# Reshaping a minibinder's interface with a Uma2 family endonuclease

The target was a Uma2 family endonuclease from Cyanophyceae, or possibly one domain of it: MKIRCIANTGKDLPENYLDPAVYLTKDTEFQLTVGKEYTVYSFKVWQETVWYYICDDAYLYYPQQNPAPLFEVVDSRVSQYWQVKIAATGLLRVAFVQWFADPYFYDKLTDQEETEVAIFEQMKELMDIEAELPNLNSPHPEVIAI

The starting design was an 80-residue, three-helix minibinder: MSEELRRLVARFIEALRVAFPDPRQLKTLADRRELLAHMGFLQGAYDRLLAGDDSPELERAIARRLARLKRSRKERRARQ

Backbone model:
Amino acid sequence: MKIRCIANTGKDLPENYLDPAVYLTKDTEFQLTVGKEYTVYSFKVWQETVWYYICDDAYLYYPQQNPAPLFEVVDSRVSQYWQVKIAATGLLRVAFVQWFADPYFYDKLTDQEETEVAIFEQMKELMDIEAELPNLNSPHPEVIAI
Amino acid sequence: MSEELRRLVARFIEALRVAFPDPRQLKTLADRRELLAHMGFLQGAYDRLLAGDDSPELERAIARRLARLKRSRKERRARQ
């Protein structure tokens, strides 16, 4: 799955994405380049909000969540590495298996634990290669008309 | 979610805002890395709370991170 940045500030974010307590305001400047494409390594859906985990322009060692309205989807293919997890609370998450196999995977990753950093780097490489593959699912008029 | 966990998350968010009132004014890479590390922790902890985690392990992790945040703020203020 690939997305393209269409905005890099909070100016046009819907109100349900805003939370000043965690620096998500209309004045927020996101570390994104308008027109740049990003690989989606994970995403979550919570109530009426969608968040993409990407390596933004300030990426150091972990993917960071970004609000979906800042992007358009340019490659909608589901990664071969993704699993879906739905909590009883209604939280929907999509990520690679190692992210779910340890409930603390992301916590350890953000804390720079060597094992989790290495796992993310490996999965990032695999998913970046996958996202650069040609999209062979383009519709063909004769196939659609049947 | 337990009431104690909710209060602990609220205390962490408040401590984060006090320690970093304006992220745009951070002048050093070290301070920006520190903010990113605390924000990354909060994202992971909050996702686990949204998934229904109320474990003592999550509680201890938030409490330890809160203590680290308060300690690092004190050290930054001493350098200014």

At one edge of the site, a target loop carrying A21, V22 and Y23 met the binder's first helix and the loop after it. Binder helix 2 ran from target L60 and Y62, past Q65, to a patch formed by target K44, W46, Y53 and L91. At another edge, target Y104, D107 and D111 met charged side chains from helices 2 and 3.

All structures and binding effects here are predictions, not measurements, and may be mistaken. Each variant was made from the current lead, the best design up to that point, and compared with it.

## Helix 2, from the target's Y23 loop to W46

M39V, in helix 2, left predicted binding about the same and was not kept. The methionine had rested against target V22 and Y23, whereas the shorter valine only grazed target Y62 and Q64. The lost packing was apparently dispensable, perhaps because other binder residues also held that loop.

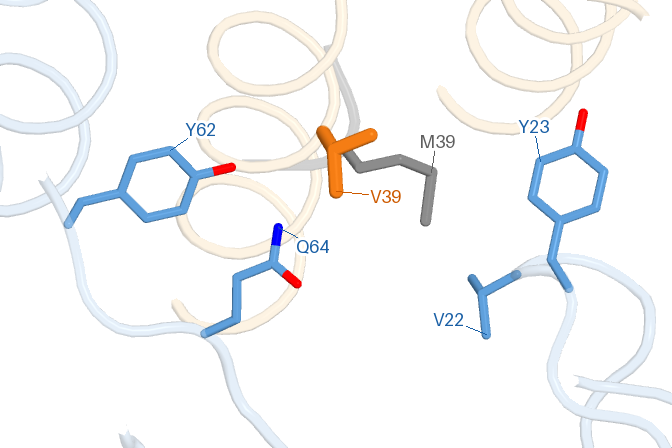
M39V with target V22, Y23, Y62 and Q64; in the close-ups the old side chain is gray, the new one orange and target residues blue. Each close-up shows one of several predicted models, with close polar atoms joined by dashes; the description keeps to bonds found in a majority of the models.

Y46E, farther along helix 2, was a predicted gain and became the current lead. Neither the tyrosine nor the glutamate made a lasting contact with the target, so direct contacts did not explain the result. Glutamate generally suits a helix better than tyrosine does, and it changed the binder's charge, so an indirect effect was possible.

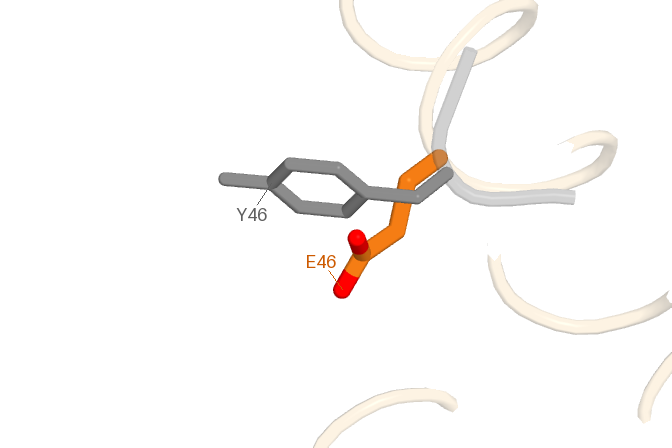
Y46E, with no target residue near enough to be drawn.

L50E, near the end of helix 2, was computed to be neutral, and the leucine stayed. The glutamate preserved the packing against target W46 and the backbone hydrogen bond to target T89, while adding packing on target T89 and L91 and a hydrogen bond to target Q47. Meanwhile, binder Q43 lost its hydrogen bond to the target Q65 backbone, and binder D47 lost its bond to target Y53. The local additions may have been offset by these losses.

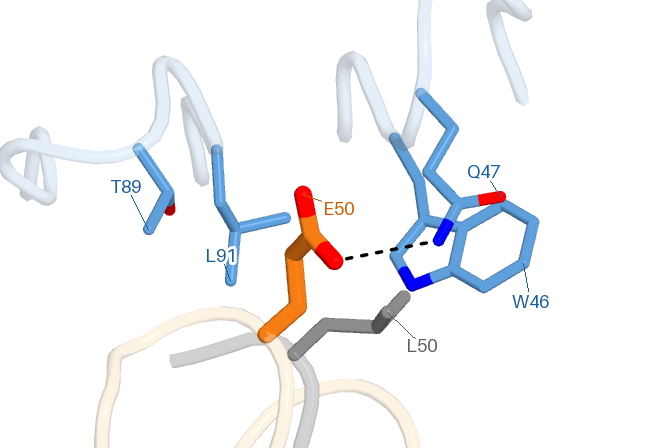
L50E with target W46, Q47, T89 and L91.

## Around target A21, V22 and Y23

With I13G in helix 1, the design was expected to bind about as well as the current lead, which remained in place. The isoleucine had covered target A21 and V22, but glycine only brushed A21. Binder L42 picked up packing against target V22, possibly compensating, while binder E46 came close to the similarly charged target D19.

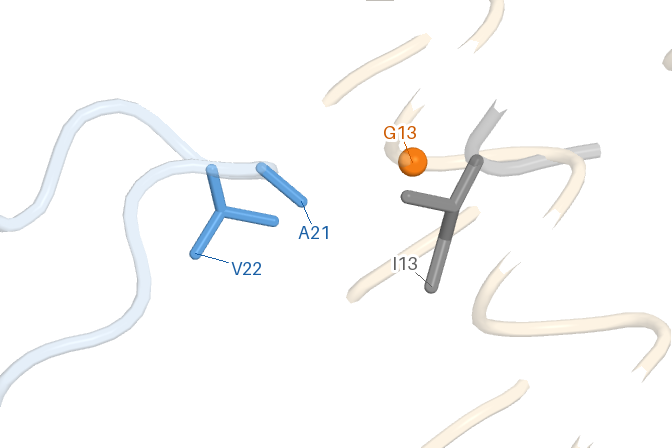
I13G with target A21 and V22.

L35I, in helix 2, brought neither a predicted gain nor a loss and was set aside. The leucine had hardly reached target Y23, and the isoleucine settled against it. That closer fit from a side chain of the same size seemed too small a change to matter.

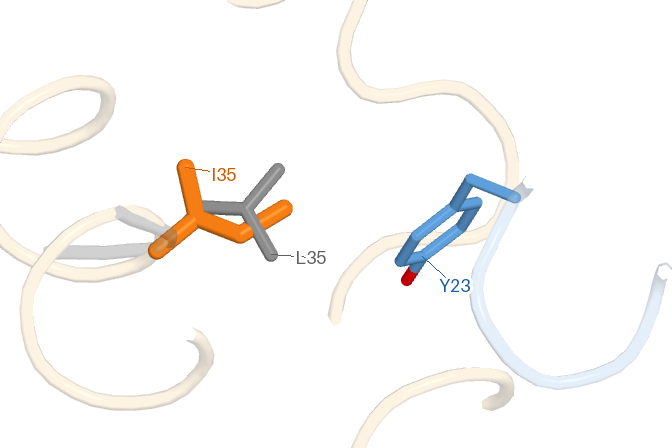
L35I beside target Y23.

## The target's D56 to Q64 stretch and the binder's loops

L36R, in helix 2, was computed to be favorable and joined Y46E in the current lead. The leucine had contributed only a backbone hydrogen bond to target Y62. Arginine retained it and put the side chain to work, forming a salt bridge with target D56, packing against target A58 and hydrogen bonding to target Q64. A long side chain with a positive, hydrogen-bonding tip plausibly suited this mix of acidic and polar partners. Farther along the helix, binder D47 also gained a salt bridge with target R93.

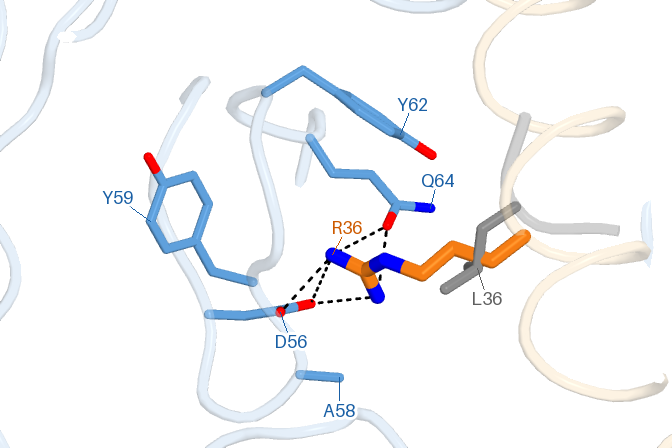
L36R with target D56, A58, Y59, Y62 and Q64.

R33K/G52S, in helix 2 and the loop following it, made no appreciable difference to predicted binding and was not carried forward. Lysine lay against target L60 as arginine had, probably because both offer a long aliphatic stem. Serine, like glycine, only skimmed target T89.

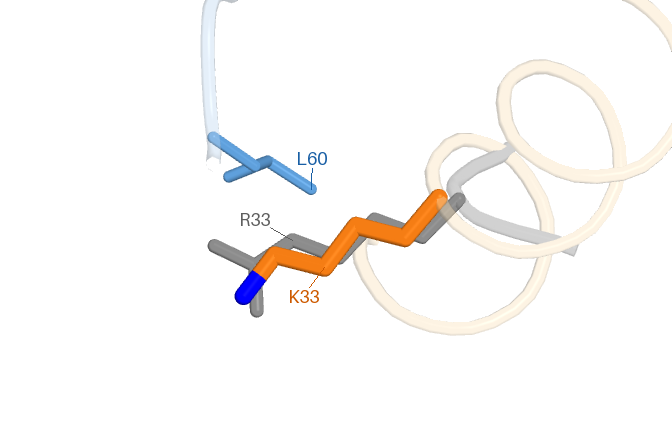
R33K beside target L60.

P21W/S55L, with one replacement in each of the binder's connecting loops, was a predicted loss and was dropped. Tryptophan made only glancing contact with target Y23, where proline had made no steady contact, and leucine gave up the serine's hydrogen bond to target Y104. Binder L16 and P23 also stopped packing against target Y23, and L16 lost its backbone hydrogen bond to that residue. Removing a rigid proline may have disturbed the loop around the tyrosine, but either replacement could have been responsible.

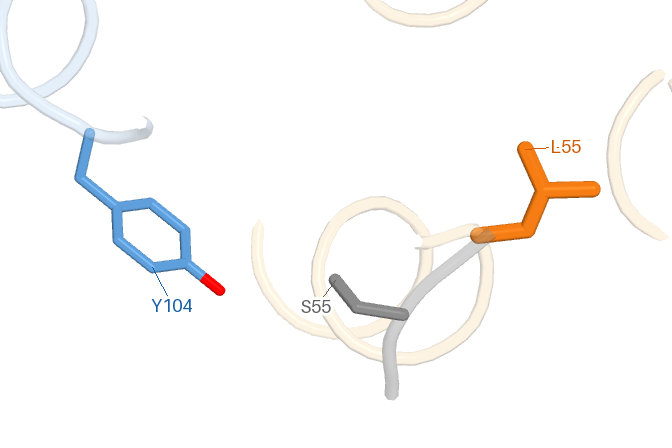
S55L with target Y104.

## Helix 2 between target Y23 and D56

The L35F/L69I variant, altered in helices 2 and 3, was expected to be a stronger binder and became the current lead. Binder L35 was by then packing against target Y23, and phenylalanine did likewise, while position 69 had no steady target contact before or after. Binder A37 gained a backbone hydrogen bond to target Y62, and binder D47 lost its salt bridge with target R93. Aromatic packing on the tyrosine was a reasonable explanation, consistent with the neutral L35I, but neither replacement was tested alone.

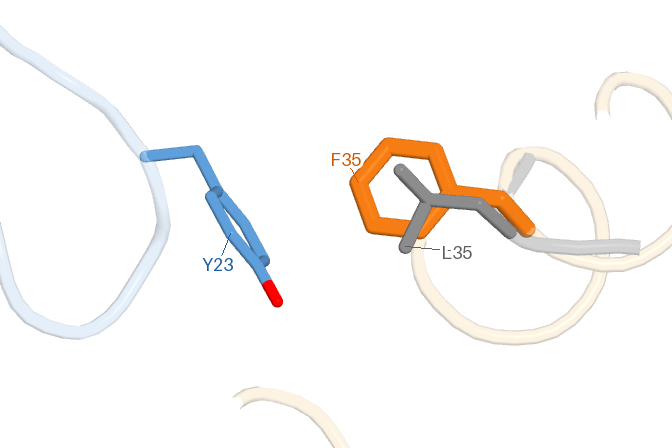
L35F beside target Y23.

R36K was computed to be unfavorable, so the arginine stayed. Lysine kept the salt bridge with target D56 and the hydrogen bonds to target Y62 and Q64, but packed against Y62 in place of target A58. Elsewhere, binder Q43 gained a hydrogen bond to target Y106, and binder D47 recovered its bridge to target R93. The contacts thus gave little hint of a loss. Positive charge alone seemed insufficient, and arginine's broad, flat guanidinium group may have fitted this spot better.

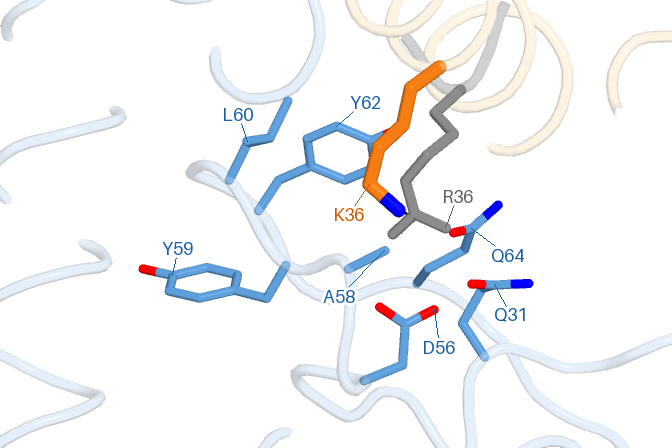
R36K with target Q31, D56, A58, Y59, L60, Y62 and Q64.

## Along the contact face of helix 2

R36L/L50R gave a predicted loss and was discarded. Returning to leucine removed the side-chain contacts with target D56, A58 and Q64, leaving the backbone bond to target Y62. The new arginine at position 50 preserved the contacts with target W46, L91 and T89, but placed a positive charge near target K44. Given the earlier L36R result, the reversal at position 36 was a likely cause, though repulsion could have added to it.

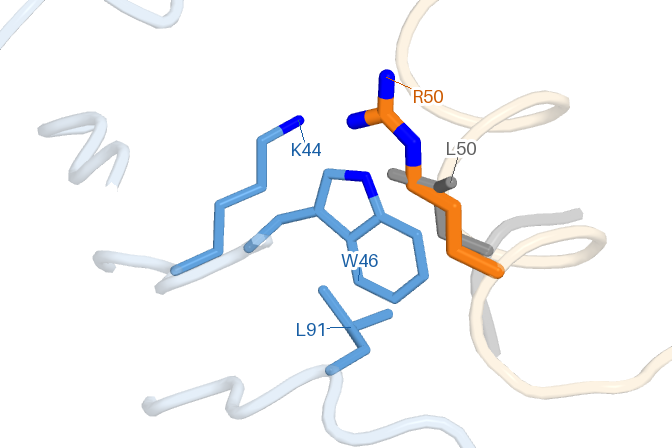
L50R with target K44, W46 and L91.

For R48M, computed binding was essentially unchanged, and the current lead stood. Methionine gave up the arginine's salt bridge with target D107, kept the packing against target Y104 and extended it to target P103. Binder S55 also came to rest on Y104. Around target Y23, binder R17 gained a backbone hydrogen bond while binder L16 lost its packing. Added nonpolar contact may have made up for the missing charge pair.

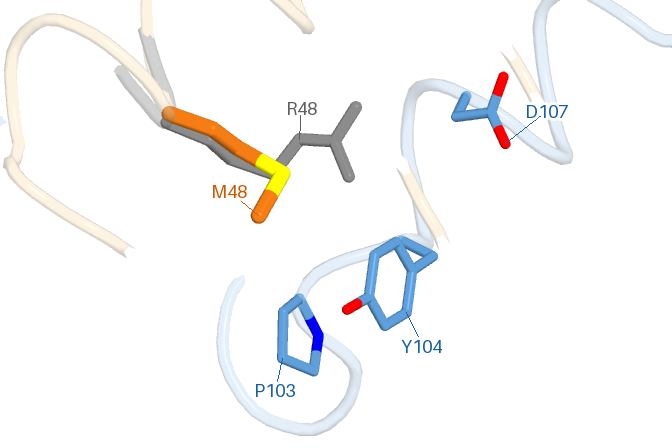
R48M with target P103, Y104 and D107.

R36M/D47F produced a large predicted loss and was rejected. Methionine leaned on target L60 and kept the backbone bond to target Y62, but lost the arginine's contacts with target D56, A58 and Q64. Phenylalanine packed widely, against target K44, Y53, R93, W99 and Y106, at the expense of the aspartate's salt bridge to K44 and hydrogen bond to Y53. Binder Q43 gained packing and a hydrogen bond with target Y106, while binder A37 lost its bond to target Y62. Extra packing apparently could not replace the matched polar interactions, although each replacement's share was unknown.

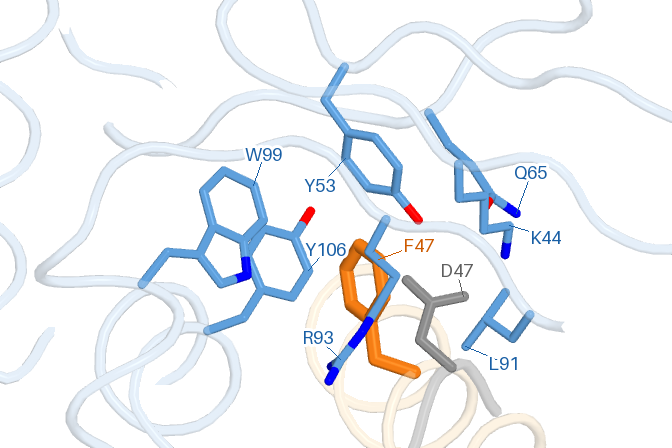
D47F with target K44, Y53, Q65, L91, R93, W99 and Y106.

G40A, in the middle of helix 2, was computed to be neither favorable nor unfavorable and was not adopted. Glycine had lain just within reach of target Q64, Y106 and T110, and alanine fitted against target Y62 and T110. Binder R17 added a backbone hydrogen bond to target Y23, and binder D47 a salt bridge to target R93. There seemed to be room for a methyl group, but little reward for it.

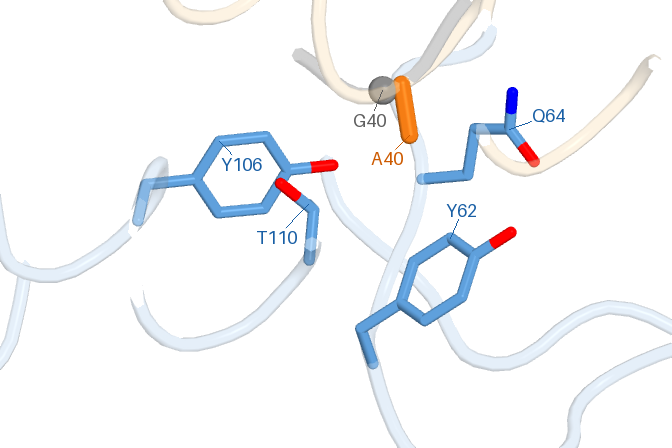
G40A with target Y62, Q64, Y106 and T110.

The R36Q/D47Q variant was expected to be a much weaker binder and went no further. Glutamine at position 36 behaved like the methionine, resting on target L60 and retaining the backbone bond to target Y62 without engaging target D56, A58 or Q64. Glutamine at position 47 hydrogen bonded to target Y53 and W99 but lost the packing and salt bridge with target K44. Again, binder A37 lost its bond to target Y62 and binder Q43 gained one to target Y106. Since polar and hydrophobic pairs both fared badly, charge probably mattered at one or both positions.

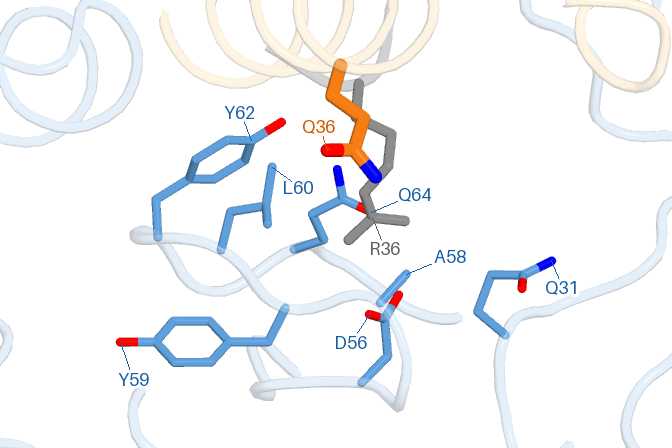
R36Q with target Q31, D56, A58, Y59, L60, Y62 and Q64.

## The rim of the interface

A45L, in helix 2, left predicted binding level with the current lead and was not retained. Leucine, like alanine, only brushed target D107. Elsewhere, binder R24 gained packing against target E29, binder R36 a hydrogen bond to the target A58 backbone, and binder Q43 one to target Y106. In exchange, binder I13 and D47 lost packing against target V22 and K44, respectively, and binder A37 lost its bond to target Y62. These scattered shifts may have cancelled out.

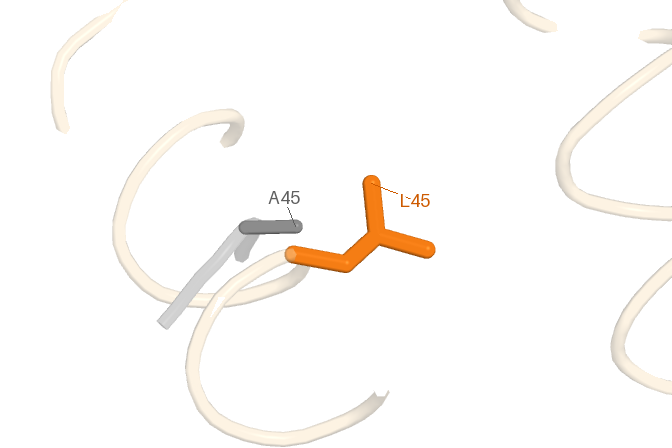
A45L, with no target residue close enough to appear.

No predicted gain or loss came from R24S, in the loop after helix 1, and the arginine remained. It had made only marginal contact with target D27, and serine had no steady partner, so there was probably little to lose.

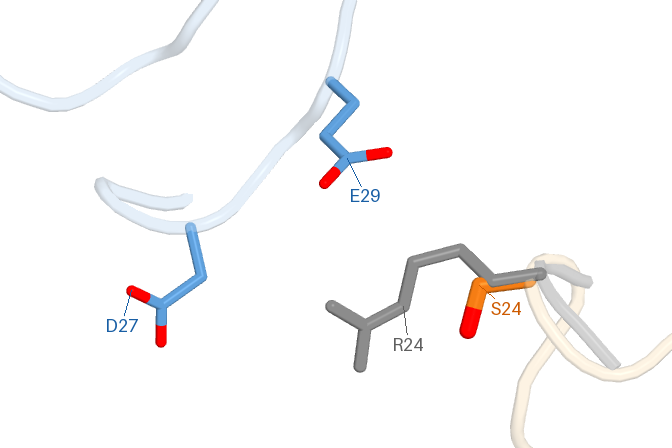
R24S with target D27 and E29.

L50R/A51S, at the end of helix 2, was computed to be about neutral and was not taken up. Arginine again kept the leucine's packing against target W46 and L91 and its backbone bond to target T89, despite sitting near the positive target K44. Serine, like alanine, lightly touched target A87, T89, L91 and R93. This tolerance suggested that the earlier R36L/L50R loss came mainly from position 36.

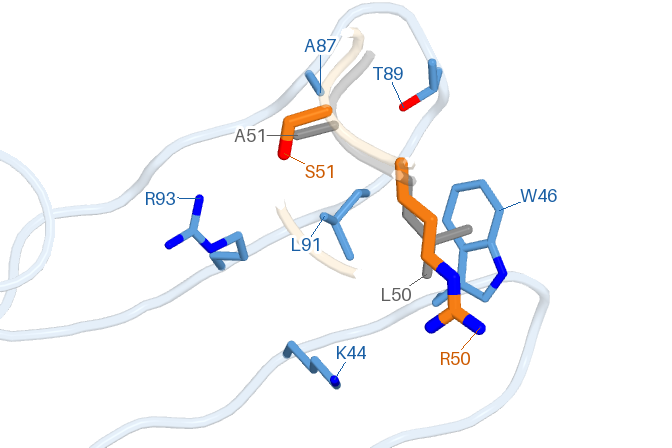
L50R/A51S with target K44, W46, A87, T89, L91 and R93.

## The whole interface

The best design overall carried L35F/L36R/Y46E/L69I. It had a confidently modelled interface and showed a large predicted gain over the start.

Its sequence was: MSEELRRLVARFIEALRVAFPDPRQLKTLADRREFRAHMGFLQGAEDRLLAGDDSPELERAIARRLARIKRSRKERRARQ

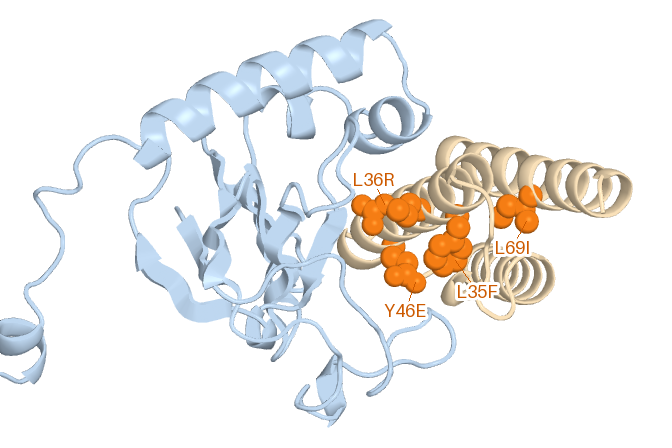
The final complex, with the target pale blue, the binder pale orange and side chains that differ from the start shown as orange spheres.

The predictions favored a binder whose second helix matched the target's charges. The clearest preference was for arginine at binder position 36, reaching target D56, A58 and Q64, where even lysine fell short. Aspartate at position 47, facing target K44 and Y53, also looked worth keeping, although it was only ever replaced together with R36. Glutamate at position 46 was favored without any steady contact, and phenylalanine at position 35, against target Y23, was favored in combination with L69I.

Binder positions 13, 39, 48 and 50 tolerated quite different side chains, and added packing alone did not reliably improve predicted binding. The salt bridges from binder R65 and R68 to target D111 persisted but were never tested. The main things the predictions argued against were removing the charges at positions 36 and 47 together, and putting bulky hydrophobic residues at both loop positions 21 and 55, near target Y23 and Y104.